# Mutating a minibinder against a head-to-tail stopper

The binder covers a mixed surface on the head-to-tail stopper from Micrococcales: an acidic N-terminal stretch with a short helix, strands bearing aromatic side chains, and a leucine-containing loop near the C-terminus. All structures and binding outcomes here are computed predictions, not measurements.

Target sequence: MSELDDFYVHTVTVETLTGTDGYGRELFAAPVILTPPDTGVFVEQKRRMVRDANGAEVISESTVYGRPEAADLFLPGSRVTYRGATSHVLTVALNDSGDLELPDHIQVALT

Starting binder, 70 residues in three helices: SAEDLRLYALITRATRKRVLRMSERRIALAIAALERLLAKVDPDDPSLFLQLMQAFLEIARAEKAKRERQ

Computed backbone of the complex, before any changes:
Amino acid sequence: MSELDDFYVHTVTVETLTGTDGYGRELFAAPVILTPPDTGVFVEQKRRMVRDANGAEVISESTVYGRPEAADLFLPGSRVTYRGATSHVLTVALNDSGDLELPDHIQVALT
Amino acid sequence: SAEDLRLYALITRATRKRVLRMSERRIALAIAALERLLAKVDPDDPSLFLQLMQAFLEIARAEKAKRERQ
Repeated sequence: MSELDDFYVHTVTVETLTGTDGYGRELFAAPVILTPPDTGVFVEQKRRMVRDANGAEVISESTVYGRPEAADLFLPGSRVTYRGATSHVLTVALNDSGDLELPDHIQVALT
Repeated sequence: SAEDLRLYALITRATRKRVLRMSERRIALAIAALERLLAKVDPDDPSLFLQLMQAFLEIARAEKAKRERQ
């Protein structure tokens, strides 16, 4: 249980990147619906500059805030659909309170 | 935006109700965690999520002060 549970009022669908096939096509896991009250997220549509895994500066068009247990769904390259628009995960960051564990969350930058 | 204002009001109302049910210990831990997390953010960033976290901190501080007067 997180003290931020009341913040997570939005629904997204996540298709986690699981690898590539022998032809270089990206493979995605079955869609997972993250929705209030138990698994919801908070989506903020605001442009910001982020650094990707290679250190390149890229523009993120939106951010998903969510529960830490959802971090493994949002691997870089995964597809995220919000209100019918699909974006890809650029980065995932854990915002951790250290030993306090409150109020922990993840921050996912989307294309 | 009008959606942002509506979400802010809705979520802060829910936060007030939650804080009233929290123990003094949970309130103190939430305050410490929020202070730590908010110290790391750019104060010029107008993120709605950060504004909601700031509101949570203010609500928790107010309730703590209220209980200390009783």

Each round mutates the baseline, the best binder so far. Mutations carry forward only if they improve on it.

## Round 1: S47N

Binder S47, in the loop before helix 3, hydrogen-bonds to target E44. Against the baseline, S47N likely loses heavily on predicted binding. No reliable pose emerges; the larger amide may fit poorly where the small hydroxyl sits.

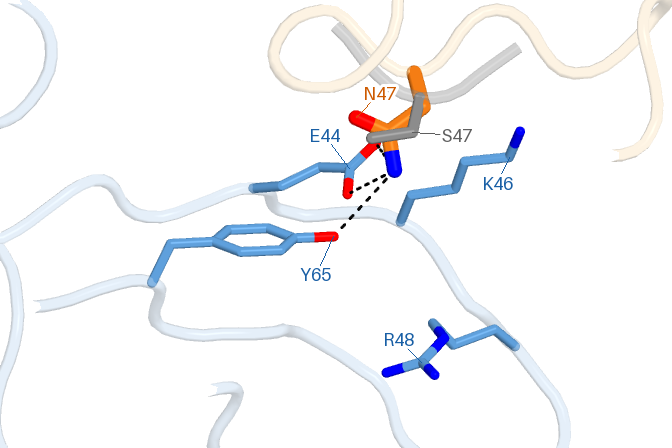
S47N near target E44, K46, R48 and Y65, with the old side chain gray, the new one orange and target residues blue. Here and below, any dashes link polar atoms that lie close in one sampled model; the text follows the consensus of the predictions, so the two can differ.

## Round 2: L34V

Binder L34, on helix 2, rests against target P103. L34V gives a predicted affinity that is severely compromised. The complex becomes uncertain. Valine is shorter and less suited to helices, so it may fail to reach the proline or may unsettle helix 2.

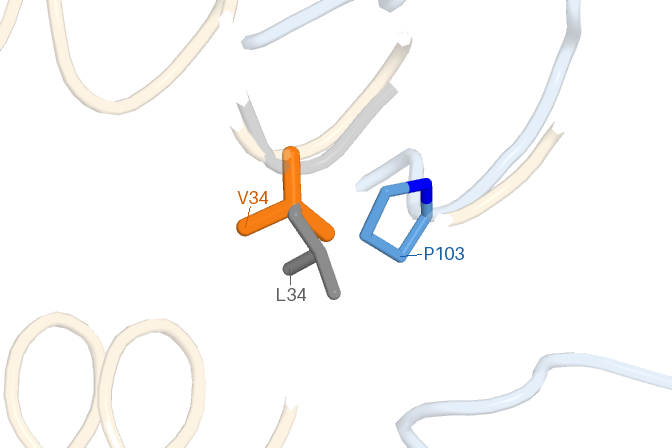
L34V, overlaid on the baseline pose, beside target P103.

## Round 3: M22K

Binder M22, in the loop after helix 1, grazes target E3. Grafting M22K onto the baseline loosens its modelled grip. Lysine could in principle pair with that glutamate, but there is no dependable pose, and the contacts leave the loss unexplained.

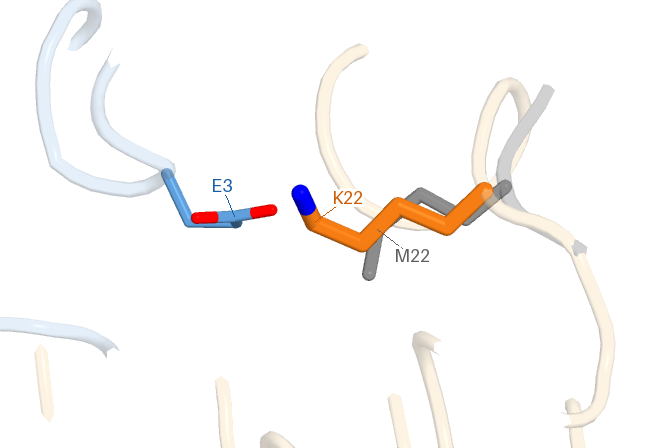
M22K, overlaid on the baseline pose, beside target E3.

## Round 4: F49L

Binder F49, on helix 3, nestles among target F7, Y8, F42, Y65 and H105. With F49L, the binder is predicted to bind far more loosely. Its placement is unresolved. Leucine keeps the hydrophobic character but probably cannot fill this aromatic pocket as a flat ring does.

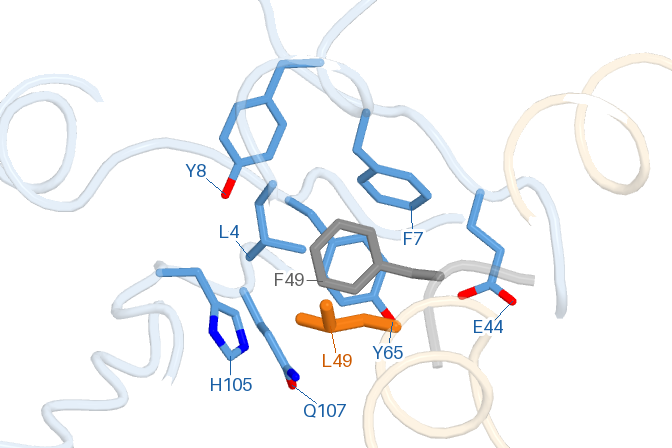
F49L among target L4, F7, Y8, E44, Y65, H105 and Q107.

## Round 5: L52I

Binder L52, on helix 3, lies against target F7 and F42. In the model, L52I appears to leave the binder much worse at binding. No trustworthy contacts remain to inspect. The two side chains are equal in size, which suggests that branching next to the backbone is the problem.

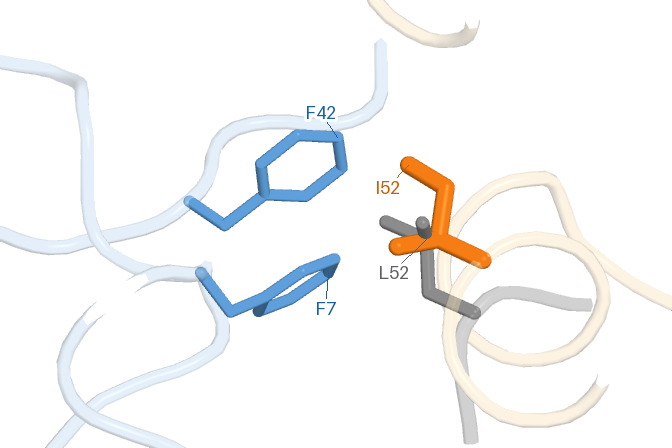
L52I beside target F7 and F42.

## Round 6: R26L and S47L

Binder R26, on helix 2, forms a salt bridge with target E3 and touches target L102, while binder S47 hydrogen-bonds to target E44. Together, R26L and S47L lose to the baseline by a wide predicted margin. The binding geometry is uncertain. Leucine can make neither polar interaction, a plausible cost, but the two effects cannot be separated.

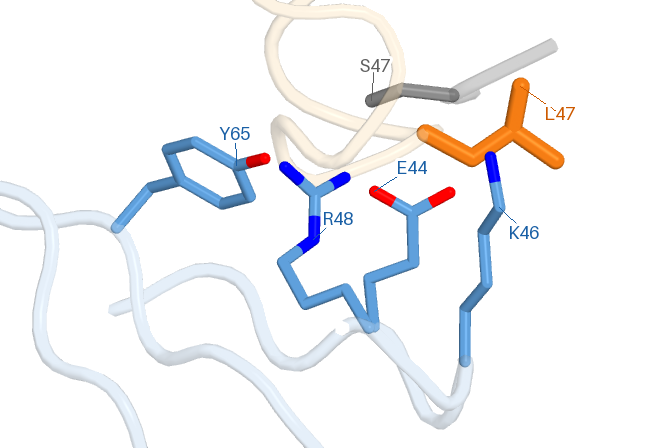
S47L, overlaid on the baseline pose, near target E44, K46, R48 and Y65.

## Round 7: E3Q

The binder's own E3, on helix 1, forms a salt bridge with target R83. Introducing E3Q sharply reduces the computed affinity. The variant has no convincing pose. Glutamine keeps roughly the same shape, so the missing negative charge is the likely cause.

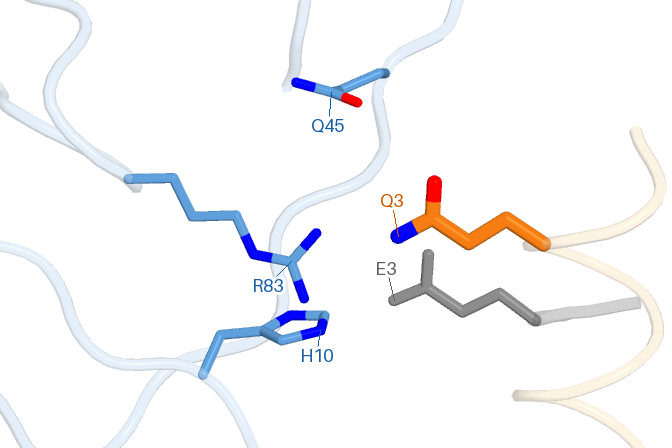
Binder E3Q near target H10, Q45 and R83.

## Round 8: E3F

E3F replaces the same binder glutamate, the partner of target R83, with an aromatic ring. The mutation greatly loosens the predicted grip. Again the binder cannot be placed reliably. A ring can stack against arginine, but here that seems no substitute for a charge pair.

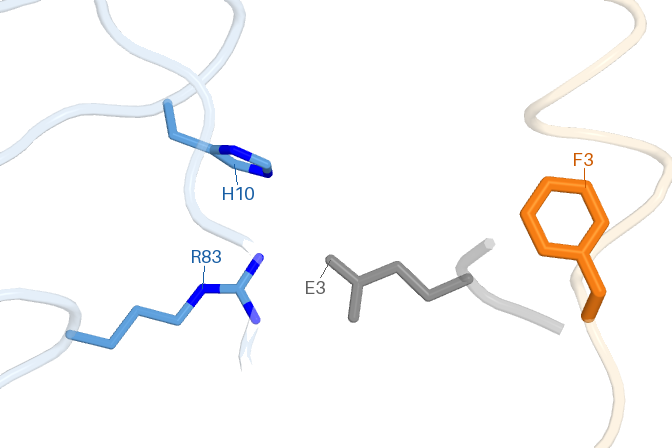
Binder E3F, overlaid on the baseline pose, near target H10 and R83.

## Round 9: A14R and F49R

Binder A14, on helix 1, touches target D6, and binder F49 occupies the aromatic pocket. With A14R and F49R, binding is expected to be far looser. The pose is unresolved. Burying a charge among the target's rings is probably costly, though A14R may also contribute.

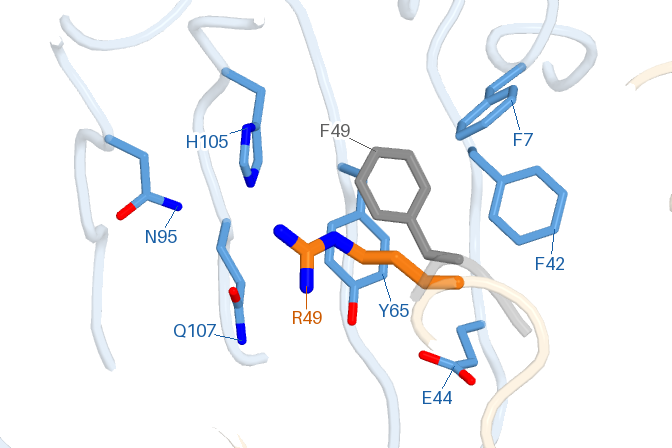
F49R among target F7, F42, E44, Y65, N95, H105 and Q107.

## Round 10: L10R

Binder L10, on helix 1, has no consistent contact with the target. In the model, L10R appears to leave the binder far better at binding, and it joins the baseline.

The new R10 lies against target V9, and elsewhere binder R36 gains a salt bridge with target D99. Arginine's long stem probably extends the packing surface, while its charge may suit this generally acidic target.

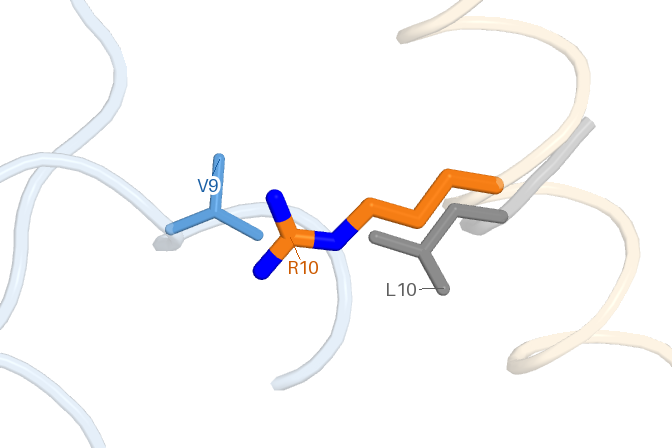
L10R beside target V9.

## Round 11: I11Y

Binder I11, on helix 1, fits against target F7, V9 and F42. Against the new baseline, I11Y likely loses heavily on predicted binding. No reliable complex emerges. Tyrosine may be too bulky, or its tip too polar, for this hydrophobic patch.

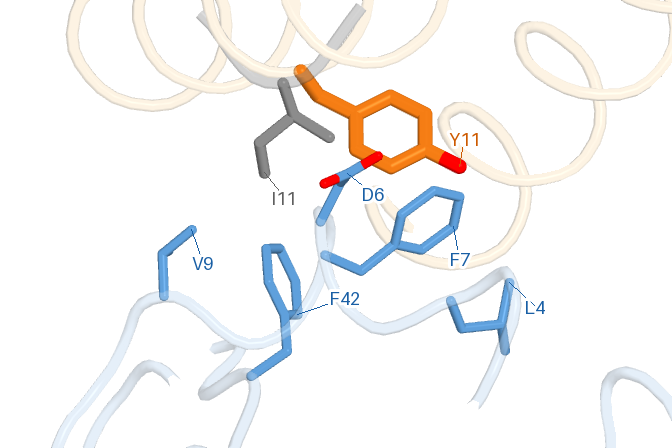
I11Y, overlaid on the baseline pose, near target L4, D6, F7, V9 and F42.

## Round 12: S47H

S47H puts a ring in place of the binder serine that hydrogen-bonds to target E44. The predicted affinity is compromised.

Binder H47 leans on target E44 and K46, and binder F49 gains a backbone hydrogen bond to target E44. However, the serine's bond disappears, as do the salt bridges from binder R36 to target D99 and binder D45 to target R48. As with asparagine, extra bulk may shift the loop.

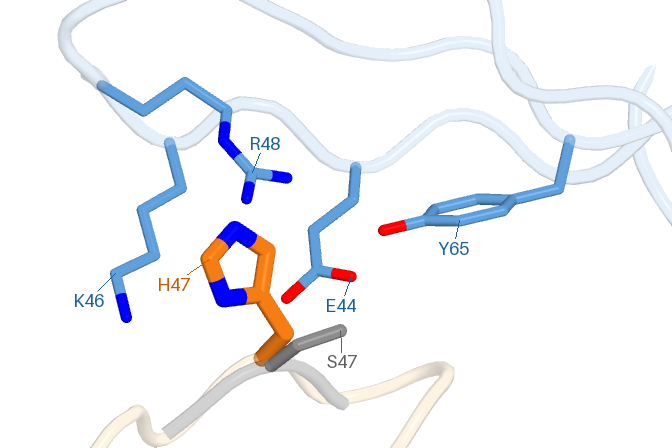
S47H near target E44, K46, R48 and Y65.

## Round 13: I11H

I11H replaces the binder isoleucine that meets target F7, V9 and F42. Grafted onto the baseline, it greatly loosens the modelled grip. The pose is uncertain. Taken with tyrosine, histidine suggests that rings bearing polar atoms suit this patch poorly.

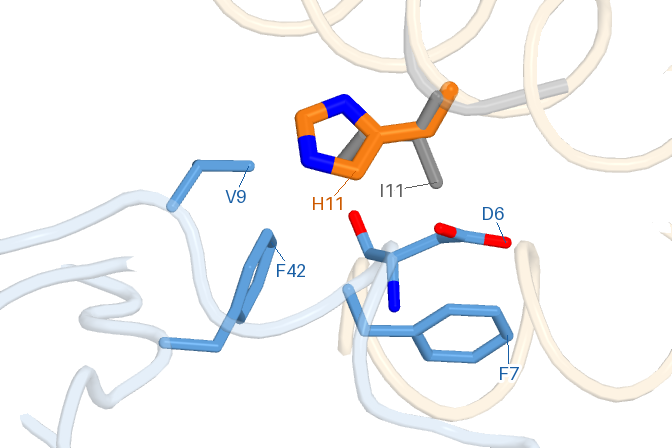
I11H, overlaid on the baseline pose, near target D6, F7, V9 and F42.

## Round 14: E24T and A33G

On binder helix 2, E24 has no lasting target contact, while A33 touches target L100 and L102. With E24T and A33G, the binder is predicted to bind more tightly, and both carry forward.

Binder T24 still has no regular partner, and G33 only brushes target S97, L100 and P103. Removing the methyl group may let the target loop settle more comfortably, but the contacts do not explain the gain, and neither mutation can be credited alone.

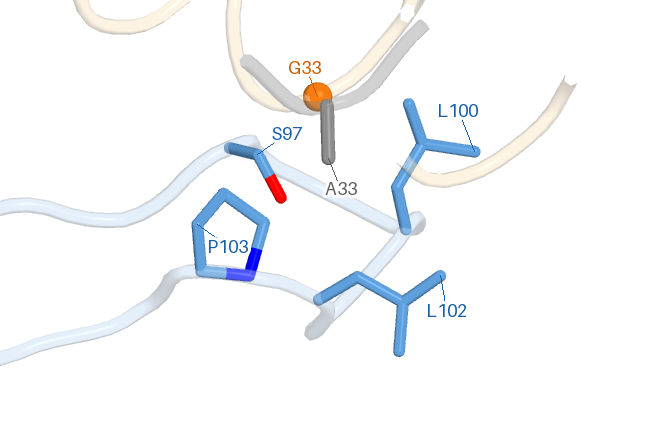
A33G near target S97, L100, L102 and P103.

## Round 15: F49I

F49I removes the binder's ring from the pocket of target F7, Y8, F42, Y65 and H105. In the model, it appears to leave the binder much worse at binding.

Binder I49 still reaches target F7, F42 and Y65, but not Y8 or H105. Binder R18 gains packing against target D6, while binder I11, R36 and L37 lose contacts with target F42, S97 and D96, respectively. An underfilled pocket may disturb how the whole binder sits.

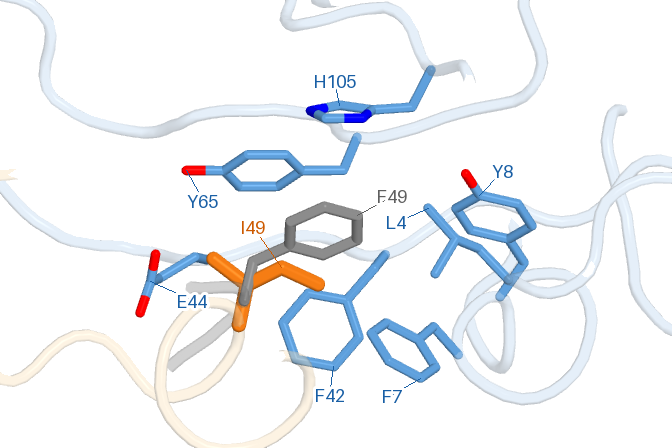
F49I among target L4, F7, Y8, F42, E44, Y65 and H105.

## Round 16: L50E

Binder L50, on helix 3, makes no persistent target contact. Against the baseline, L50E likely wins on predicted binding, and it is kept.

E50 makes no steady contact either, but binder D45 and F49 gain backbone hydrogen bonds to target K46 and E44, respectively. Three links are lost: binder K40 to the backbone of target D96, binder D45 to target R48, and binder S47 to target E44. Glutamate may stabilize the start of helix 3 and so reposition the preceding loop.

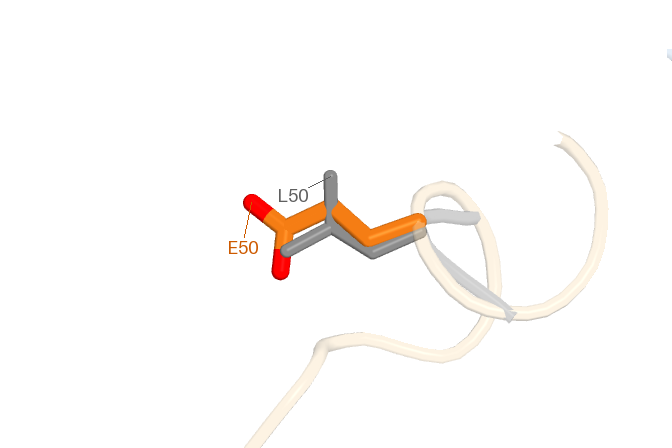
L50E, with no target residue close enough to draw.

## The resulting design

The best design overall carries L10R, E24T, A33G and L50E. It is predicted to bind far better than the starting binder, with a confidently modelled interface.

Final sequence: SAEDLRLYARITRATRKRVLRMSTRRIALAIAGLERLLAKVDPDDPSLFEQLMQAFLEIARAEKAKRERQ

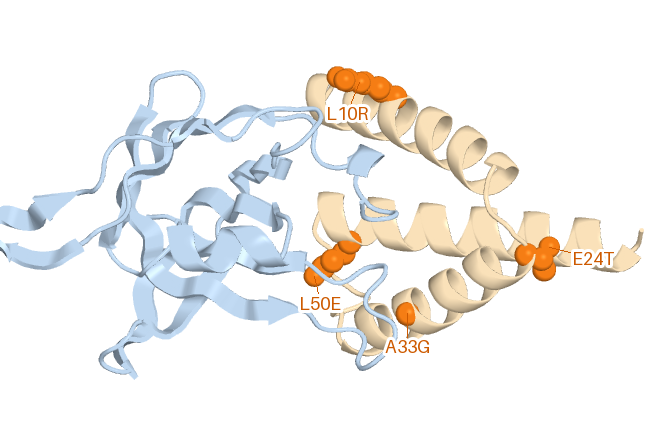
The whole final complex, with the target pale blue, the binder pale orange and side chains that differ from the start as orange spheres.

## What this target wants

The predictions favor a closely fitted hydrophobic core around target F7 and F42, with an aromatic ring at binder position 49, isoleucine at 11 and leucine at 52. On helix 2, they prefer leucine at 34 against target P103.

At the edges, they favor a negative charge at binder position 3 for target R83, arginine at 10 beside target V9, and a small serine at 47, which hydrogen-bonds to target Y65 in the final design. Positions with little direct contact matter too: glutamate is favored at binder position 50, as is the combination of T24 and G33.

The predictions argue against neutralizing binder E3, enlarging S47, placing polar rings at 11 or putting lysine at 22. Even conservative hydrophobic swaps at 34, 49 and 52 fare badly, which suggests that this surface selects for side-chain shape as well as hydrophobicity.